Designing a nanobody against a putative pre-16S rRNA nuclease

A phenylalanine on a β-strand is the landmark of this site, offering a binder both an aromatic ring and a stretch of backbone to pair with. It belongs to the target, a putative pre-16S rRNA nuclease from a Planctomycetota bacterium. Every structure here is generated by a model, and every effect on binding is predicted from those structures rather than measured.

Target sequence: MGKLLGLDHGDKRFGIALSDAGKVIATPRRVVEGVAALWDAIGALVEEEDIEAIVLGLPLNMDGSEGPRARKVIEFSRELEKRTGLQVYFWDERLSSFEAESALSEAGVHGHKRKSKVDMVAAQIILQGYLNDLNEEPPVTQG

Starting nanobody (VHH): QVQLVESGGGLVQPGRSLRLSCAASGYTVIGHLWAWYRQAPGKQRELVASILGPGSINYADSVKGRFTISRDNGKNTVYLQMNSLKPEDTAVYYCNVNLNTYWGQGTQVTVSS

Predicted complex (target, then binder):
Amino acid sequence: MGKLLGLDHGDKRFGIALSDAGKVIATPRRVVEGVAALWDAIGALVEEEDIEAIVLGLPLNMDGSEGPRARKVIEFSRELEKRTGLQVYFWDERLSSFEAESALSEAGVHGHKRKSKVDMVAAQIILQGYLNDLNEEPPVTQG
Amino acid sequence: QVQLVESGGGLVQPGRSLRLSCAASGYTVIGHLWAWYRQAPGKQRELVASILGPGSINYADSVKGRFTISRDNGKNTVYLQMNSLKPEDTAVYYCNVNLNTYWGQGTQVTVSS
Repeated sequence: MGKLLGLDHGDKRFGIALSDAGKVIATPRRVVEGVAALWDAIGALVEEEDIEAIVLGLPLNMDGSEGPRARKVIEFSRELEKRTGLQVYFWDERLSSFEAESALSEAGVHGHKRKSKVDMVAAQIILQGYLNDLNEEPPVTQG
Repeated sequence: QVQLVESGGGLVQPGRSLRLSCAASGYTVIGHLWAWYRQAPGKQRELVASILGPGSINYADSVKGRFTISRDNGKNTVYLQMNSLKPEDTAVYYCNVNLNTYWGQGTQVTVSS
């Protein structure tokens, strides 16, 4: 029973969250700056935390259509699979930064620490959304 | 190996309904961006509806209120319920995962009086 790693793919920074081994709760873990450092961090986490799969935020356009950012992230997911040997799943990240910003404002978090906390809270929100969907067992749907 | 199989197309009169199915193997319906596209003769393929999760559903303006995308995790299947069909809905409908990563063969929908 391995853990899941949630990943918020930003322009400069990457937010990371981890699940528990039961795949119920997501917790923010860290922020990494730069792609080279990201590979090192993911490699270490895969070994250290017994990661079995990755959940990657997918930045769809607000109308739900594909755009250059979503295509870039899907291309990145292939490199991520290649490097880690792990399956990559996607979750909607269109509102995750907004939700992370709102949560931090309610908690009174300001200043230079806010940006790194936003990214890892966004990763937490992405991963938790996937976990909630995964853990629901919907009834059989008759269309 | 990934396989997407569409079914449920056909010839119907305007105002009628059809339900398209996309049975998938190789990818789970949870954790991937599933979409229906359509292509009418002489036109470019266009997005009709997409689903990544319960709060992540999108529709083209031309089908809002008439079409519903859904999924069944137990059957690993994605659906498109098409109500109040119009002649303008005539097209080949394609199931797609993760922005052009894999496509089905398509199913023909024809709406004609």

Residues are numbered sequentially along each chain, without an antibody numbering scheme. The landmark is target F90, whose backbone hydrogen-bonds to that of binder G31 in CDR1. CDR2 covers the target's L58 and F90 to D92, while CDR3 reaches toward its E66, I74 and R78. Each candidate mutates the working design, the best binder so far, and is compared with it.

1. Carrying G31→L and N100→Q, the binder is predicted to be severely impaired relative to the starting design. Binder G31 pairs with the backbone of target F90, whereas N100 in CDR3 only grazes target E66 and R71. The candidate cannot be placed reliably on the target. Leucine may crowd the backbone pairing, but the two mutations cannot be judged separately here. Neither is kept.

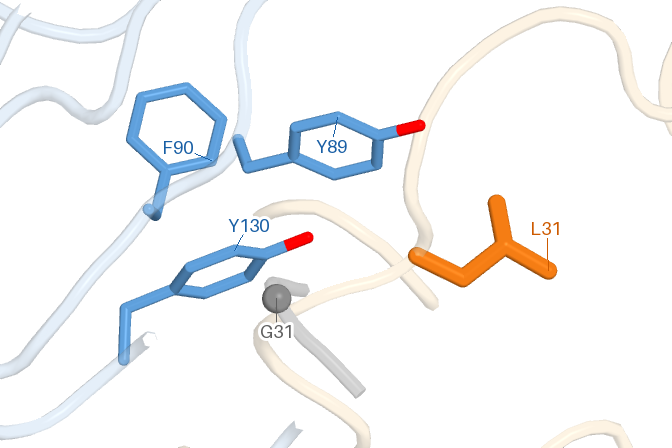
G31→L, overlaid on the earlier pose near target Y89, F90 and Y130, with the old side chain gray, the new one orange and target residues blue. The close-ups each come from a single predicted structure, whose polar contacts are dashed; some don't hold up in repeat predictions, and the text doesn't count them.

2. Put simply, L99→D is predicted to make this binder stick more tightly. In CDR3, the leucine rests against target E66, A70 and I74. The aspartate still touches I74, and the backbones of binder residues 98 and 99 now hydrogen-bond to target R78, while binder T101 loses its bond to that arginine. In CDR2, G55 gains a backbone bond to target R94, and N58 meets target S65. These adjustments may outweigh having a negative charge close to E66. This becomes the working design.

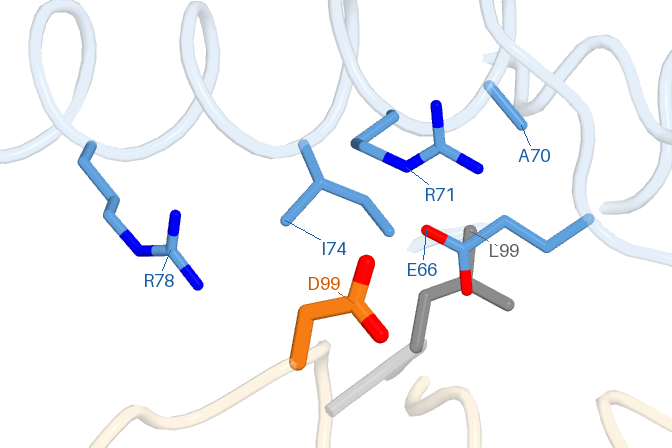
L99→D among target E66, A70, R71, I74 and R78.

3. For H32→V with P54→N, predicted affinity is badly compromised. Binder H32 in CDR1 lies against target Y89, and P54 in CDR2 just brushes target W91 and D133. No dependable pose emerges for the candidate. Losing the histidine ring or the proline's rigidity could be responsible, and both mutations are dropped.

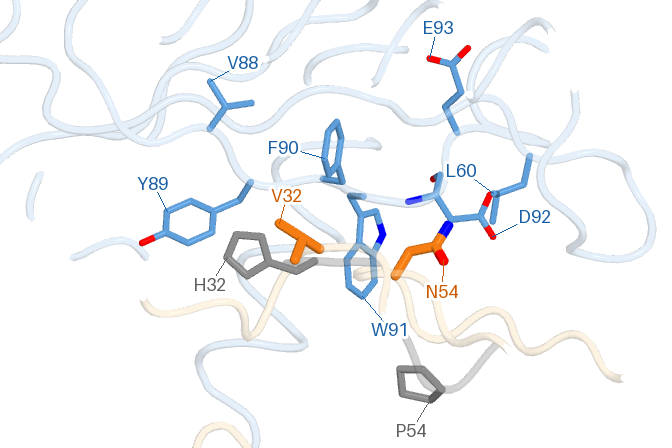
H32→V and P54→N, overlaid on the earlier pose beside target V88 to E93.

4. Following N98→S, the binder is expected to bind far less tightly. This CDR3 asparagine sits against target F90 and bonds through its backbone to target R78. Serine does neither, merely skimming target E66 and I74, and binder D99 also loses touch with I74. The shorter side chain seems unable to keep the loop seated, so N98 stays.

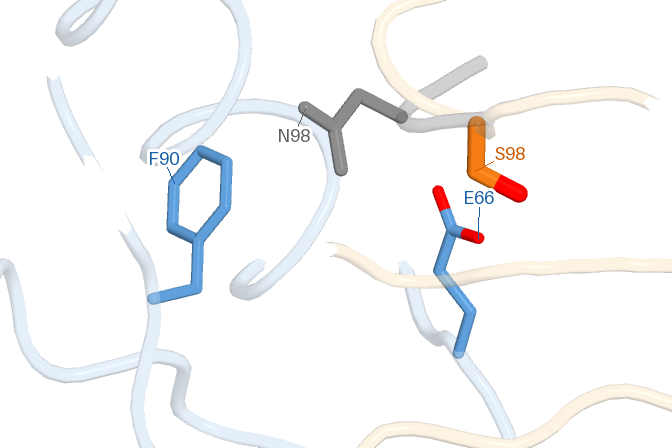
N98→S near target E66 and F90.

5. Adding I30→R should make binding tighter, according to the prediction. In CDR1, the isoleucine nestles against Y130, D133 and L134 on a target helix. Arginine keeps the Y130 and L134 contacts, forms a salt bridge with D133 and hydrogen-bonds to its backbone. A long nonpolar stem with a positive tip plausibly suits this greasy but acidic patch. Meanwhile, binder D99 trades target I74 and R78 for target R71, and binder T101 regains R78. R30 joins D99 in the working design.

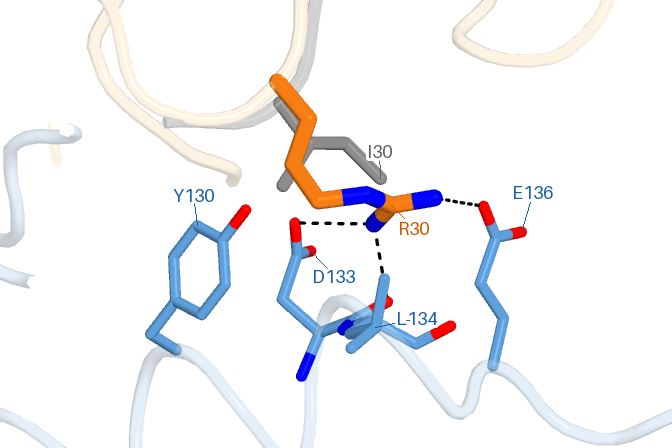
I30→R beside target Y130, D133, L134 and E136.

6. The next candidate carries G31→R, and it is a much looser binder in the model. Glycine's backbone bond to target F90 gives way to a complex with no trustworthy arrangement. Because this mutation comes alone, it implicates position 31 directly. A large side chain probably cannot fit where the two backbones meet. G31 stays.

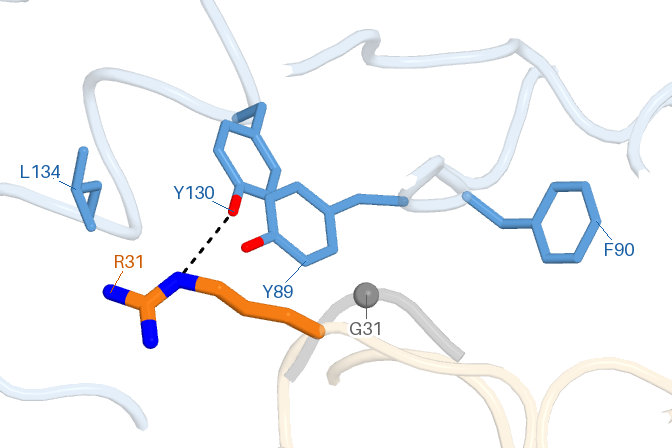
G31→R near target Y89, F90, Y130 and L134.

7. Carrying D99→K, the binder is predicted to be greatly impaired. The aspartate touches target E66 and R71, so a lysine might seem a natural partner for the glutamate. Yet the model finds no convincing way to seat this candidate, leaving no new contacts to explain the loss. D99 is retained.

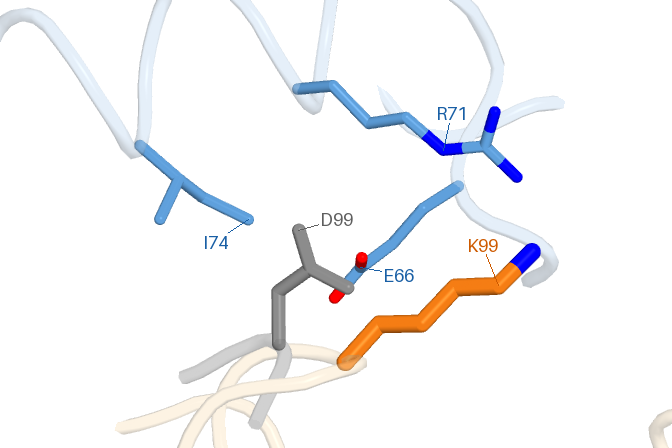
D99→K near target E66, R71 and I74.

8. Together, G53→T and N58→H make the binder stick more tightly in the prediction. Both lie in CDR2. Glycine has no lasting contact, whereas threonine leans on target W91. Histidine preserves the asparagine's contacts with the target loop at G64 and S65, and adds a hydrogen bond to the backbone of D63. Binder L52 also reaches target L60, and binder D99 recovers target I74 and R78. Either mutation, or both, could account for the gain, and both enter the working design.

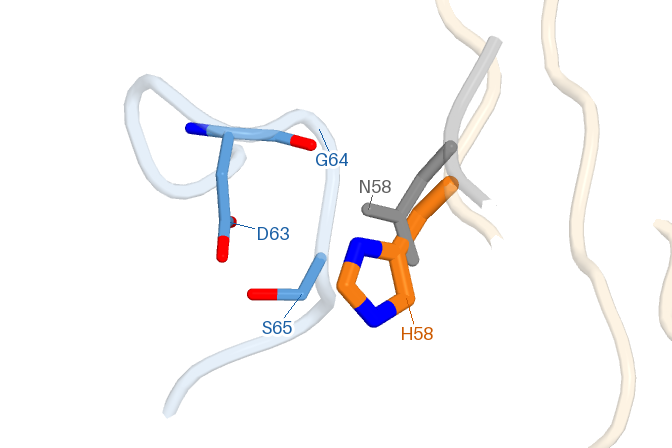
N58→H against target D63, G64 and S65.

9. For D99→R, predicted affinity is essentially unaltered. Arginine keeps the aspartate's contacts with target E66, R71 and I74 and its backbone bond to target R78. It forms a salt bridge with E66 but brings its positive charge near target R71, and binder T101 loses R78. These effects may cancel. Since lysine fares so differently, charge alone cannot explain this position. D99 remains.

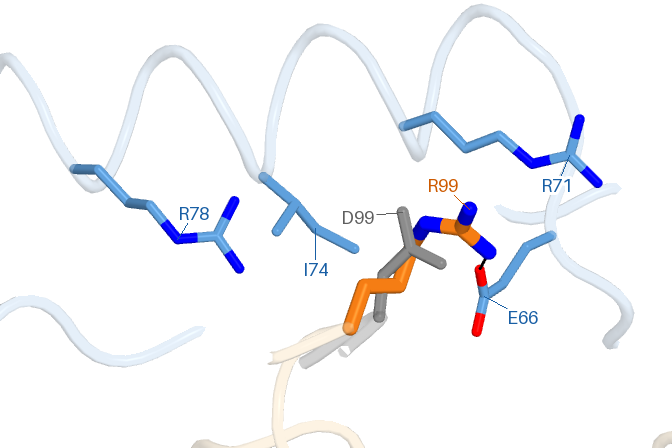
D99→R among target E66, R71, I74 and R78.

10. Following G31→L and D99→A, the binder is expected to hold the target much less tightly. The mutations alter both the residue paired with target F90 and the one beside target E66, R71 and I74, and the resulting pose is too uncertain to read. The loss fits the earlier large substitutions at 31, so it says little about alanine at 99. Neither is kept.

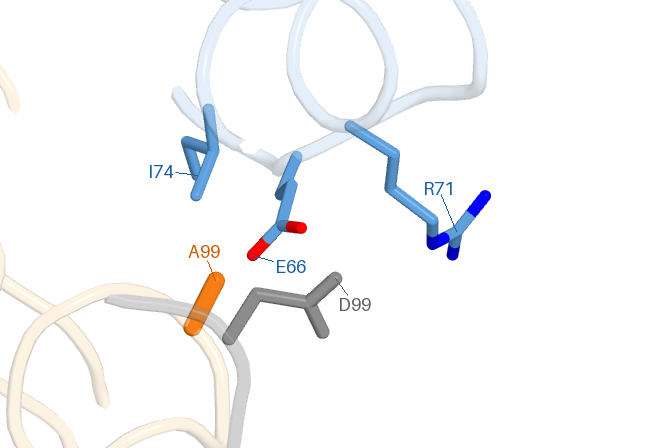
D99→A, overlaid on the earlier pose near target E66, R71 and I74.

11. Adding H32→N should make little difference to modelled binding. Histidine lies against target Y89, while asparagine only brushes target V88, Y89 and F90, and binder L52 slips away from target L60. The ring's contact therefore appears dispensable, at least with a polar replacement. With nothing gained, H32 stays.

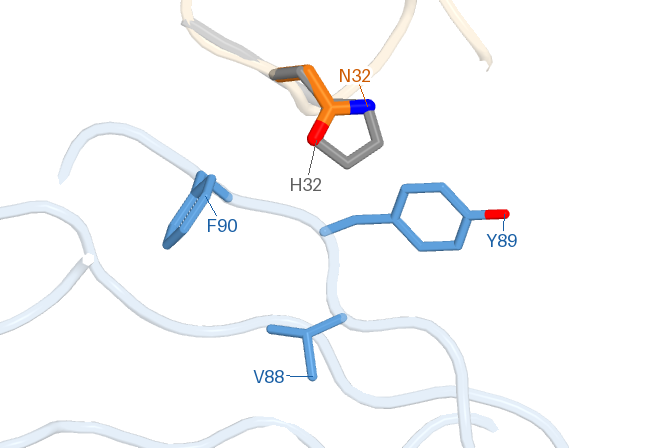
H32→N beside target V88, Y89 and F90.

12. Here the mutations are L52→F and S56→V, and the result is a looser binder by prediction. In CDR2, phenylalanine touches the same target residues as leucine: L58, L60, F90, W91 and D92. Valine lacks serine's hydroxyl and gives up the hydrogen bond to target D92, resting on target R94 instead. Binder G55 loses its bond to R94, and binder L33 and D99 lose contact with target E66 and R71, respectively. The missing hydrogen bonds may matter, though the larger ring could also be responsible. Both mutations are discarded.

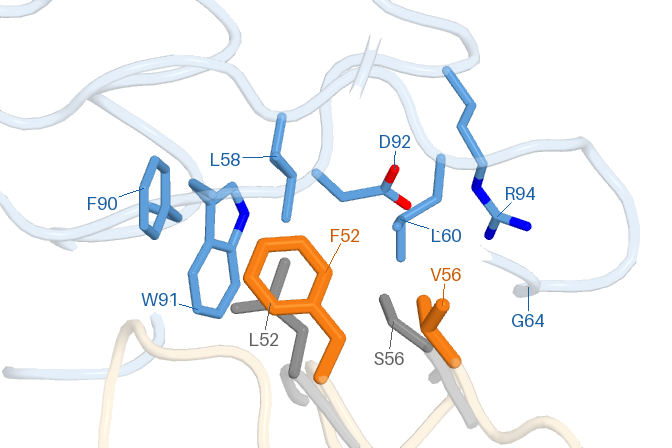
L52→F and S56→V among target L58, L60, F90, W91, D92 and R94.

13. Carrying L52→V and S56→D, the binder is computed to be heavily impaired. Valine hardly reaches target L58 and L60, vacating the patch that leucine fills. Aspartate forms a salt bridge with target R94, but replaces serine's bond to target D92 with a nearby like charge. Binder D99 gains a salt bridge to target R71 and leaves I74. The new ion pairs apparently cannot make up for what is lost, and the working design stands.

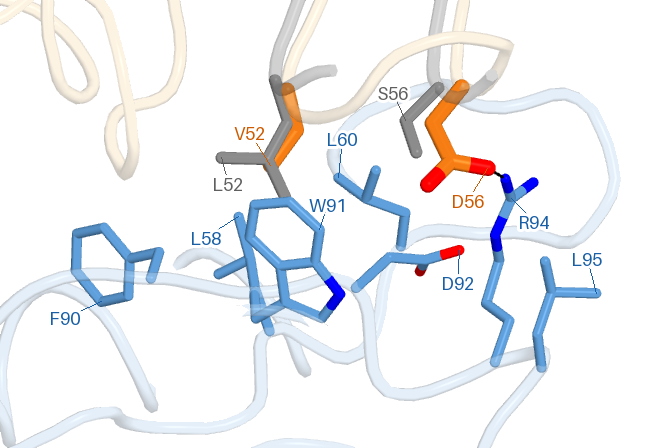
L52→V and S56→D near target L58, L60, F90, D92 and R94.

14. Put simply, W34→F is predicted to leave the binder sticking about as before. Neither aromatic residue at this CDR1 position makes persistent contact with the target, which may explain the indifference. Binder H32 gains a hydrogen bond to the backbone of target V88, while binder L52 loses target L60. W34 is retained.

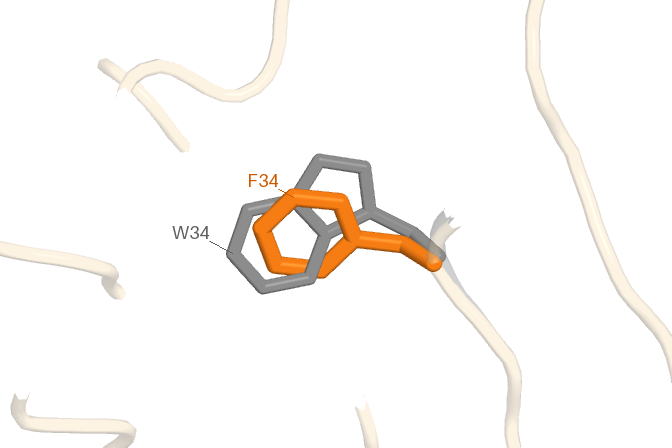
W34→F, with no target residue close enough to be drawn.

15. For T28→S with S56→G, predicted affinity is compromised. Threonine and serine at CDR1 position 28 both just graze target Y89. Glycine at 56, however, loses the hydrogen bond to target D92 and only skims D92 and R94. That is the likelier cause, although it is not isolated. Neither mutation is kept.

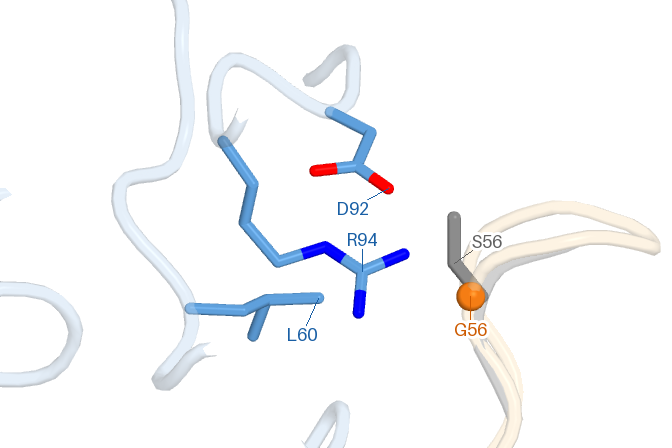
S56→G near target L60, D92 and R94.

16. Following R30→H and T53→D, the binder is expected to bind far more weakly. Histidine still touches target Y130 and hydrogen-bonds to D133, but lacks arginine's salt bridge and its contact with L134. Aspartate gives up threonine's snug fit against target W91 and only brushes W91 and the acidic D92. Both changes plausibly contribute, and both are dropped.

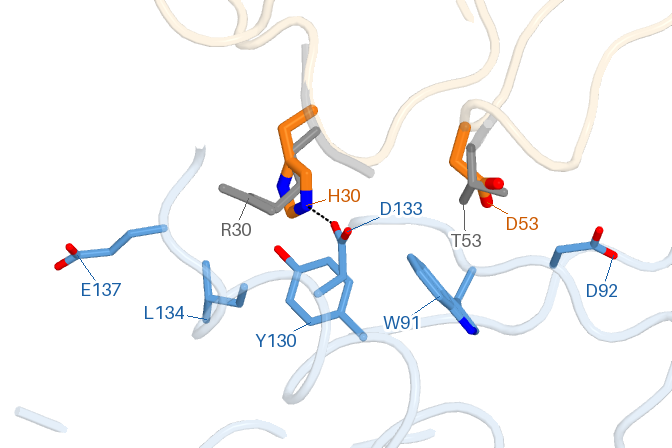
R30→H and T53→D near target W91, D92, Y130, D133 and L134.

17. Adding R30→P and D99→P should make binding much weaker, by the model's estimate. P30 surrenders arginine's hold on the target helix, only skimming target Y89 and D133. P99 keeps target I74 and the backbone bond to R78 but leaves target E66 and R71, and binder N98 loses both F90 and R78. With two loops disturbed, the loss cannot be assigned to either proline. The working design is unchanged.

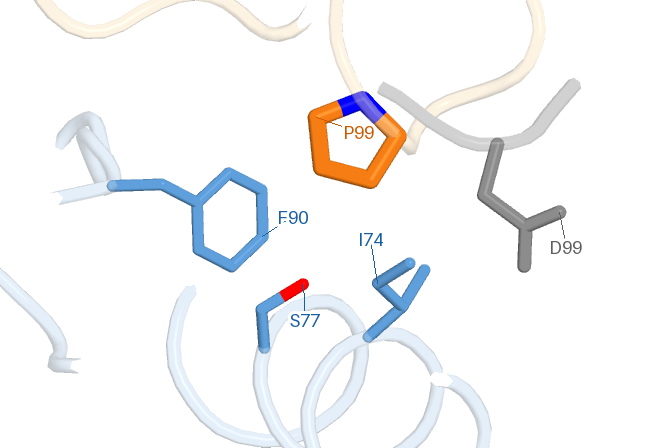
D99→P near target I74, S77 and F90, with the old binder overlaid on the new pose.

18. This candidate combines R30→S and G31→S, and it is predicted to be a far looser binder. S30 has no stable contact where arginine gripped the target helix. S31 keeps the backbone bond to target F90 and touches Y89 and Y130, so a small side chain can apparently fit. Binder S56 gains a bond to target R94, but binder D99 loses target E66 and R71, and T101 loses R78. Removing the arginine is a plausible cause, though S31 may contribute. Neither is kept.

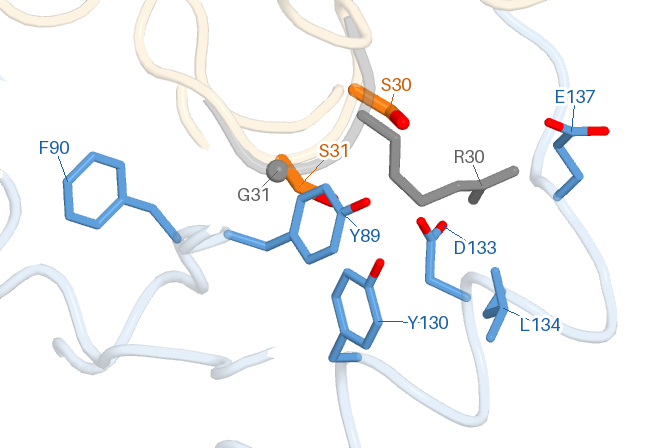
R30→S and G31→S near target Y89, F90, Y130, D133 and L134.

The best design overall is candidate 8, which carries I30→R, G53→T, N58→H and L99→D. It is predicted to bind far better than the starting nanobody, with a confidently modelled interface.

Final sequence: QVQLVESGGGLVQPGRSLRLSCAASGYTVRGHLWAWYRQAPGKQRELVASILTPGSIHYADSVKGRFTISRDNGKNTVYLQMNSLKPEDTAVYYCNVNDNTYWGQGTQVTVSS

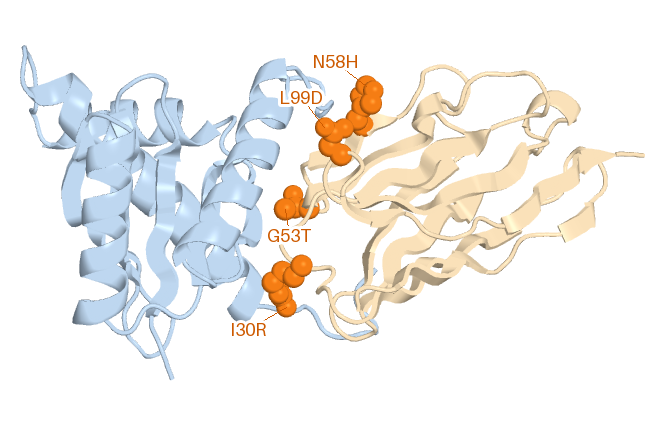
The whole final complex, with the target pale blue, the binder pale orange and side chains that differ from the start as orange spheres.

The predictions favor a binder that pairs its backbone with target F90 through glycine at 31, next to an arginine at 30 that spans target Y130, D133 and L134. In CDR2, they favor leucine at 52 on the nonpolar patch around target L58, L60 and F90, and serine at 56 bonding to target D92, though these positions change only alongside others. Threonine at 53 and histidine at 58 are favored as a pair, meeting target W91 and the D63 to S65 loop. In CDR3, the preference is for asparagine at 98 against target F90, and for aspartate or arginine at 99, with backbone bonds to target R78. Binder positions 32 and 34 tolerate asparagine and phenylalanine, respectively. The predictions argue against bulk at 31, serine at 98, lysine at 99 and giving up the arginine at 30, and they show that a new salt bridge need not mean tighter binding.